Mutations in a minibinder against a Bacteroidota acyltransferase

Target acyltransferase: MSLKSAVKQALLKFRLRGVNYRNLIDPYTYIGKFTTLKTADDRSIINFNQHVDLHNYVSLIAEDGGEITFGKRVSIGDYSTLRASRAKISIGNNTMLGQGVKLISTNHAYKDKSRLIHDQDIDTEKIGITIGADCWLGAGCVVLPGVKIADGVVVGANAVVTKDVPEYAIVVGIPAKIISYRS

Starting binder, 66 residues: DEDEFDFYWKGYWIQIYELKGDDDYRLIVRNDKKKVEVTLTVDDDDDIDDVVDIAFEMLEKKAKKN

Modelled complex:
């Protein structure tokens, strides 16, 4: 490790002081301007990997035992939000998220009309998000809780992904529908 | 400490600390052998790679003059 790399790592670690993280590693990691990372307790964690690029104004929040885990060479575009509350968000190798992508790992429970929504806590049946390797999530898309996106998937801009997506599918729209496959 | 970070690496001392009442950080890199050091103010929106390159360019210039 060169002196320049050692100083860069120190500056990165200083910027992330107070965050519970692992594997924040090397001179190739990029954390953009005004990007916020928060772990709300000791059970919550952000797991980095080699060549993770967090662009500008990205928000990563892990809370209540939540976990965000990155594969190698993952990029997260400007203004994207990843929030893991009592849930895991995982993103596989070589996956790219466009600008303004939202990964919503949990929802409030709301169906019991005899109780305030605030008092119903979270919906535990659909939680977490898994995104495979070599995916491209287009700008402004939203992924709902419980969704598993397999390897090689392309999600069109502004799509809302409400159900699992099989390998190599190309999905668009609200709600997202498969329109073709990579070949 | 949360507001301060320092370490020693192969004859260099590196210190990073937050200025009280300011969002800026201070970076100090000191070459103990040649008894030269540089100090930079780092903004949270600065490019970290540029900051590193500038710090070492300045340090090398001071070391050559001594």
């Amino acid at each position: 490790m060169s002196l320049k790399s050692a100083v860069k790592q120190a500056l990165l670690k200083f910027r992330l002081r107070g965050v519970n993280y692992r594997n924040l590693i090397d001179p190739y990691t990029y954390i953009g301007k005004f990007t916020t990372l928060k772990t709300a307790d000791d059970r919550s964690i952000i797991n980095f990997n080699q060549h993770v690029d967090l662009h500008n104004y990205v928000s990563l929040i892990a809370e209540d035992g939540g976990e965000i885990t990155f594969g190698k060479r993952v990029s997260i575009g400007d203004y994207s939000t990843l929030r893991a509350s009592r849930a895991k968000i995982s993103i596989g190798n070589n996956t790219m998220l466009g600008q303004g992508v939202k990964l919503i790992s949990t929802n409030h429970a709301y169906k019991d009309k005899s109780r305030l929504i605030h008092d119903q806590d979270i919906d535990t049946e659909k939680i977490g998000i898994t995104i495979g390797a070599d995916c491209w999530l287009g700008a402004g898309c939203v992924v709902l809780p419980g969704v598993k996106i397999a390897d090689g998937v392309v999600v069109g801009a502004n799509a809302v992904v409400t159900k699992d997506v099989p390998e190599y599918a190309i999905v668009v729209g609200i709600p997202a529908k498969i329109i073709s496959y990579r070949s | 400490d949360e507001d301060e970070f320092d370490f020693y690496w192969k004859g260099y001392w590196i210190q990073i600390y937050e200025l009280k009442g300011d969002d800026d950080y201070r970076l100090i890199v000191r070459n103990d052998k040649k008894k030269v050091e540089v100090t930079l103010t780092v903004d949270d929106d600065d490019d970290i790679d540029d900051v590193v390159d500038i710090a070492f360019e300045m340090l090398e210039k001071k070391a050559k003059k001594n």

The site comprises the target's N-terminal helix, where hydrophobic Leu3, Val7, Leu11 and Phe14 lie among basic residues, and a loop around its Tyr30 and Phe34. The binder meets it with three strands, a helix and connecting loops. Every structure and binding outcome described here is computed, not measured. Each step mutates the parent, the best design so far.

Step 1, Glu2Trp/Phe56Lys, is predicted to bind more weakly and is discarded. No reliable pose emerges. In the parent, loop residue Glu2 has no lasting contact, while helical Phe56 rests on target Leu3, Lys4 and Val7. A positive charge plausibly suits this greasy, lysine-flanked patch poorly, though Trp2 may also contribute.

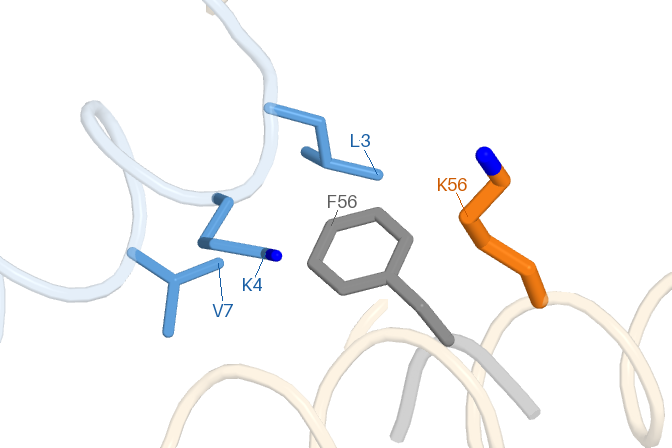
Phe56Lys beside target Leu3, Lys4 and Val7, with the old side chain gray, the new one orange and target residues blue. These views use one predicted model apiece and draw its polar contacts as dashes; the text goes by what most predictions agree on, which may be fewer bonds.

Computed binding goes down in step 2, Glu18Pro/Val51Ala/Val52Ile, and the parent stays. The mutations remove a loop salt bridge to target Arg17, shrink a helix residue grazing target Leu11, and enlarge its neighbor against target Lys4 and Lys8. The new pose is too uncertain to assign a cause.

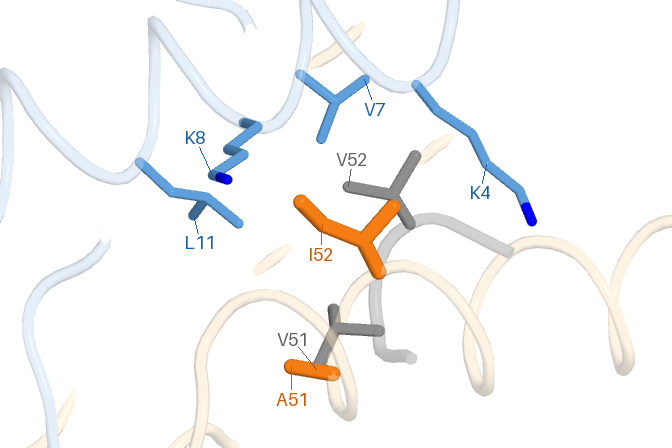
Val52Ile and Val51Ala near target Lys4, Val7, Lys8 and Leu11.

With Ile16Trp/Tyr17Gln/Asp49Phe in step 3, predicted affinity decreases, and the set is dropped. Again the binder cannot be placed with confidence. In the parent's second strand, Ile16 contacts target Ala10, Leu11 and Phe14, and Tyr17 only brushes that phenylalanine; helical Asp49 pairs with target Lys8. Crowding by tryptophan or loss of the ion pair could be responsible.

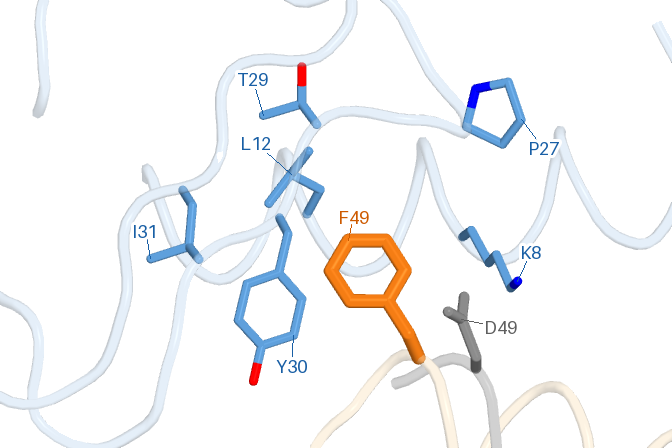
Asp49Phe near target Lys8, Leu12, Tyr30 and Ile31.

In step 4, Asp45Asn, the modelled interaction gets stronger, and this design becomes the parent. Both loop residues lie against target Phe34, and binder Ile14 actually loses contact with target Val7, so the contacts do not explain the gain. A neutral amide may be easier than a carboxylate to shield from water beside an aromatic ring.

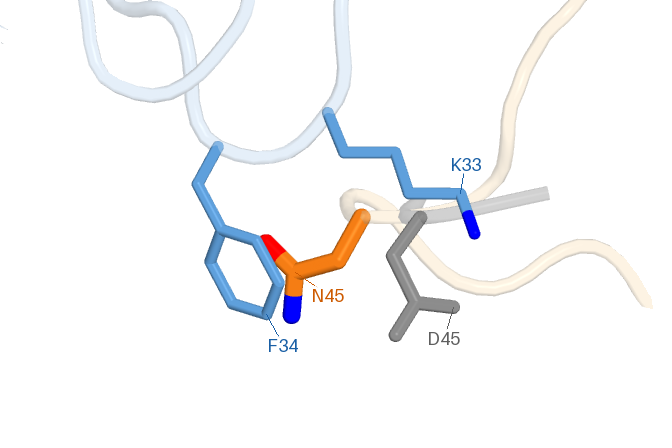
Asp45Asn beside target Lys33 and Phe34.

Step 5, Asn45Asp/Phe56Met, leaves computed binding about the same and is not kept. Asp45 still touches target Phe34. Met56 retains phenylalanine's contacts with target Leu3 and Lys4 and also reaches target Val7, as binder Ile14 does once more. Because this step undoes the preceding gain at position 45, the flexible, hydrophobic methionine may be compensating.

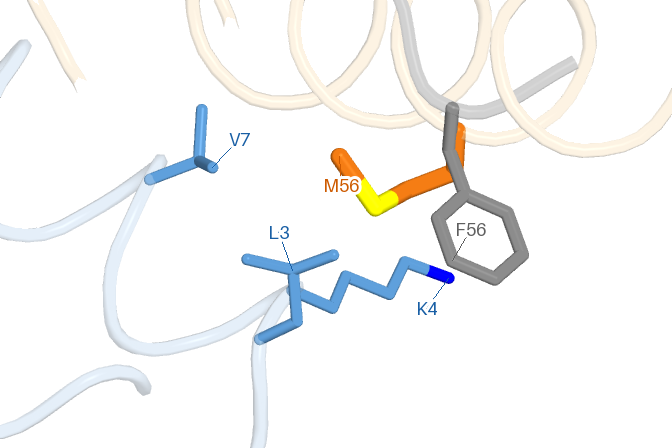
Phe56Met against target Leu3, Lys4 and Val7.

The modelled interaction gets weaker with Asp3Glu/Tyr25Asp in step 6, so the parent stands. Both new loop residues form salt bridges with target Arg17, and Asp25 still touches target Phe14, as the tyrosine did. Exposed ion pairs often contribute little, and these may not repay the loss of an aromatic ring beside that phenylalanine.

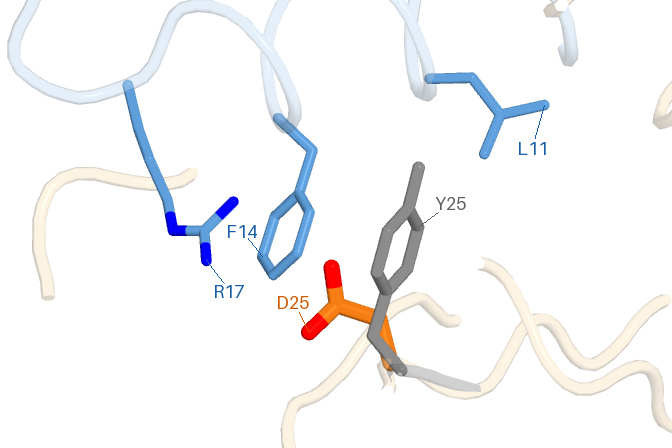
Tyr25Asp near target Leu11, Phe14 and Arg17.

Asn45Trp, in step 7, lowers predicted affinity and is set aside. Tryptophan contacts target Phe34 just as asparagine does, and binder Phe7 gains target Ala6, so no lost contact accounts for the result. Taken with step 4, it suggests that this loop position prefers a small neutral side chain to either charge or bulk.

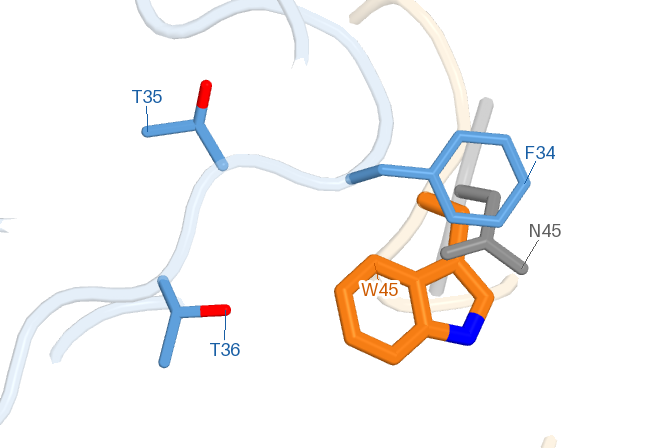
Asn45Trp beside target Phe34, Thr35 and Thr36.

Predicted affinity holds steady in step 8, Asp47Ala, and Asp47 is retained. The loop aspartate hydrogen-bonds to target Tyr30 and touches target Lys33, whereas alanine sits against target Gly32 and Lys33. Binder Ile14 gains contacts along the target helix, while binder Glu18, Leu27 and Phe56 lose theirs with target Arg17, Val7 and Leu3, respectively. The hydrogen bond appears dispensable, or its loss is offset.

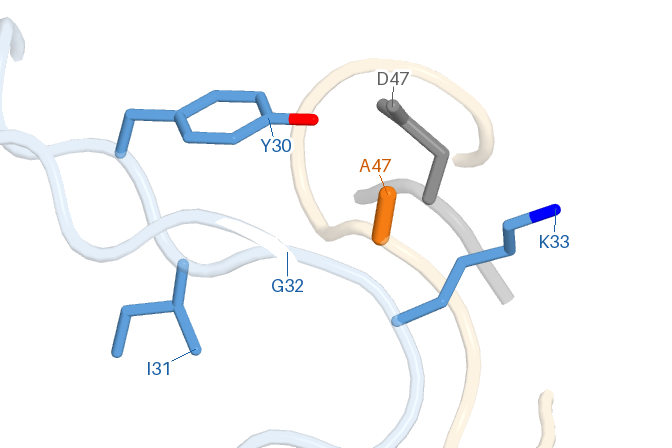
Asp47Ala beside target Tyr30, Ile31, Gly32 and Lys33.

Step 9 introduces Tyr25Phe/Ile48Val, which is predicted to bind more weakly and is not carried forward. Phe25 keeps target Phe14 and adds target Arg17. At the start of the binder helix, Ile48 spans target Lys8, Leu11, Leu12 and Arg15, but the shorter valine no longer reaches Leu12 or Arg15. That lost packing is a likely cause, although it is not isolated.

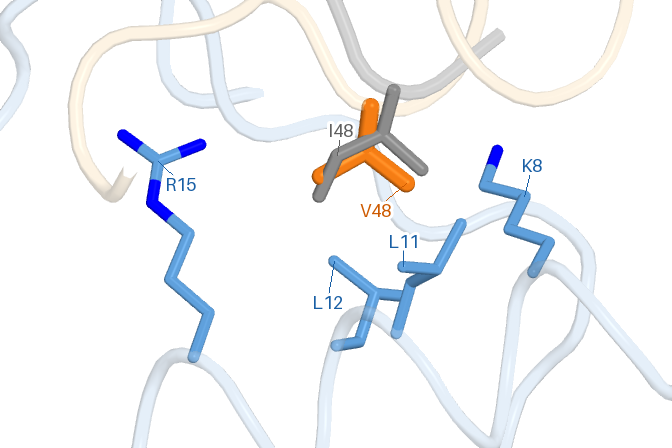
Ile48Val among target Lys8, Leu11, Leu12 and Arg15.

For Glu2Ile/Phe5Val/Asn45Asp in step 10, computed binding goes down, leaving the parent in place. Position 2 remains off the interface. On the first strand, Val5 keeps target Phe14 but gives up phenylalanine's contact with target Lys13. Binder Phe7 and Ile14 gain some packing, yet the shorter side chain and the return of the less favorable Asp45 may outweigh it.

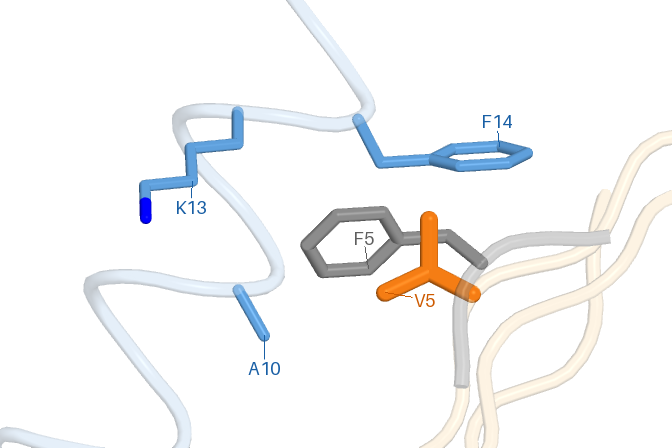
Phe5Val near target Ala10, Lys13 and Phe14.

Step 11, Phe5Ile/Phe56Leu, increases predicted affinity, and both mutations are carried forward. Ile5 preserves the contacts with target Lys13 and Phe14, and Leu56 those with target Leu3 and Lys4. Binder Ile14 now meets target Ala6 and Val7, and binder Asp44 forms a salt bridge with target Arg17. Trimmer aliphatic side chains may let the surfaces settle together, but neither mutation can be credited alone.

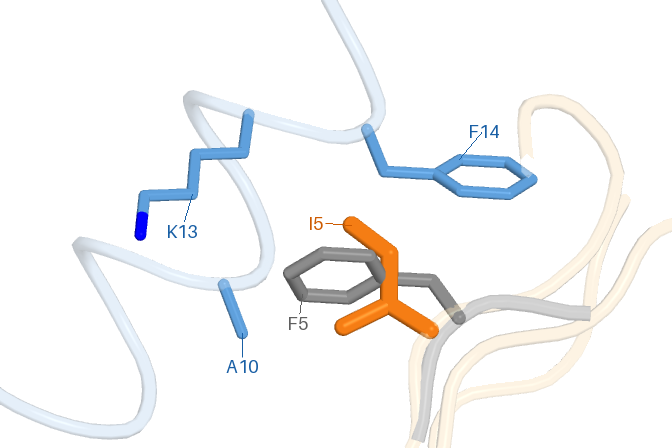
Phe5Ile near target Ala10, Lys13 and Phe14.

Asp3Pro/Glu18Leu, in step 12, is predicted to bind more tightly and gives the new parent. Both old loop residues only skim target Phe14, Glu18 also Arg17, and neither replacement makes a lasting contact. Binder Glu4, Ile5 and Phe7 gain target Arg17, Ala10 and Ala6, respectively, while binder Phe7 and Ile16 lose target Ala10 and binder Leu27 loses target Val7. The benefit seems indirect, perhaps through repositioning of the first strand.

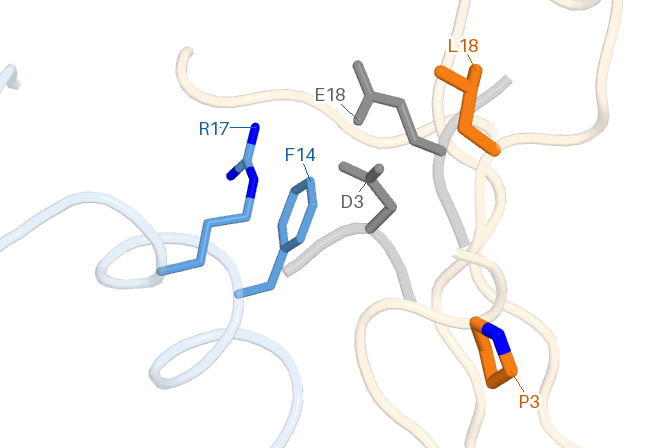
Glu18Leu and Asp3Pro near target Phe14 and Arg17.

Computed binding goes up in step 13, Lys10Glu/Asp46Gln/Ile54Glu, and the set is adopted. Binder positions 10, in a loop, and 54, in the helix, stay clear of the target. Loop residue 46 keeps its hydrogen bond to target Arg15, which involves the backbone. The contacts offer no explanation, though added negative charge might complement this basic site at a distance.

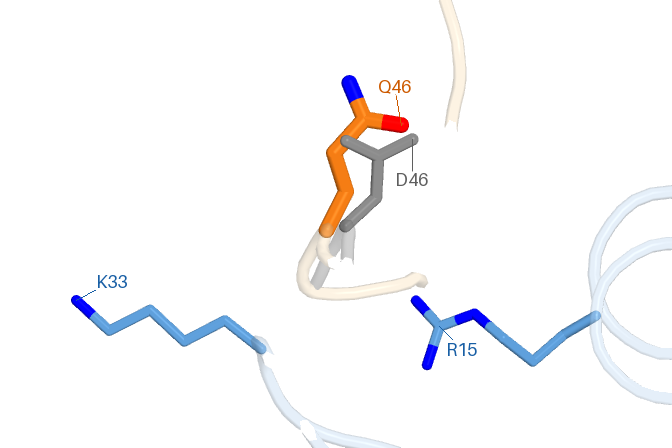
Asp46Gln near target Arg15 and Lys33.

In step 14, Ile16Val/Tyr25Trp, the modelled interaction is essentially unchanged, and the parent remains. Val16 still touches target Phe14 but falls short of target Leu11. Trp25 keeps target Phe14 and extends to target Arg17. The larger ring may make up for the smaller strand residue, or both changes may matter little.

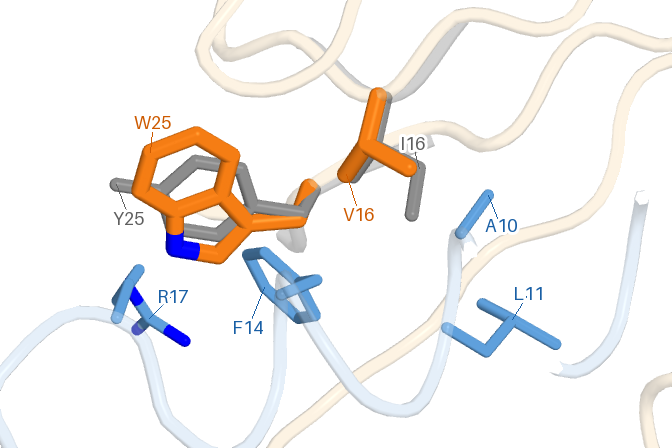
Ile16Val and Tyr25Trp near target Ala10, Leu11, Phe14 and Arg17.

With Tyr12Leu/Tyr25Phe in step 15, predicted affinity decreases sharply, and the pair is rejected. The pose shifts: strand residue Leu12 scarcely reaches target Leu3, which tyrosine covered, and position 25 moves from target Phe14 to Leu11. Binder Trp9 loses target Met1 and Ala6, while binder Ile5 and Phe7 find new partners. Phe25 kept its Phe14 contact in step 9, which points toward the loss of Tyr12, although Phe25 appears in both weakened designs.

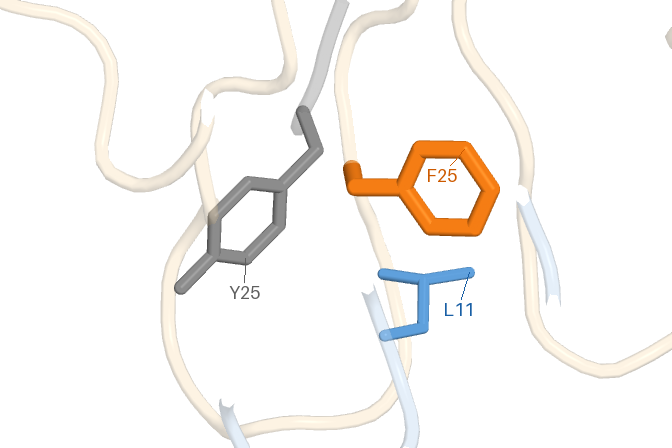
Tyr25Phe near target Leu11, with the old binder laid onto the new pose.

The best design is that of step 13, carrying Asp3Pro/Phe5Ile/Lys10Glu/Glu18Leu/Asp45Asn/Asp46Gln/Ile54Glu/Phe56Leu. It is predicted to bind far more tightly than the starting binder, with a confidently modelled interface.

Final binder: DEPEIDFYWEGYWIQIYLLKGDDDYRLIVRNDKKKVEVTLTVDDNQDIDDVVDEALEMLEKKAKKN

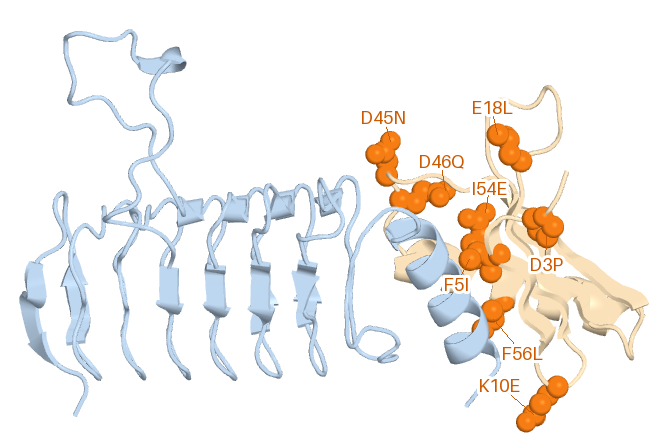
The final complex, with the target pale blue, the binder pale orange and side chains that differ from the start as orange spheres.

The predictions favor a binder that wraps the target's N-terminal helix in hydrophobic side chains. Binder Phe7, Trp9 and Tyr12 cover the helix's beginning, while Ile5, Ile16 and an aromatic residue at 25 surround target Phe14. Binder Ile14, Val52 and Leu56 enclose target Val7, and Ile48 reaches target Leu11 and Leu12. At the edges, binder Asp44, Asp49 and Asp53 pair with target Arg17, Lys8 and Lys4, and the backbones of binder Asn45 and Ile48 hydrogen-bond to the target loop at Phe34 and Ile31.

The clearest preference, tested by single mutations, is for asparagine over aspartate or tryptophan at binder position 45; position 47 tolerates alanine. Combined mutations suggest medium-sized aliphatic residues at 5 and 56. They argue, less conclusively, against charge at 25 or 56, tryptophan at 16, valine at 5 or 48, and replacing Tyr12 or Asp49. Extra salt bridges to target Arg17 do not guarantee better predicted binding.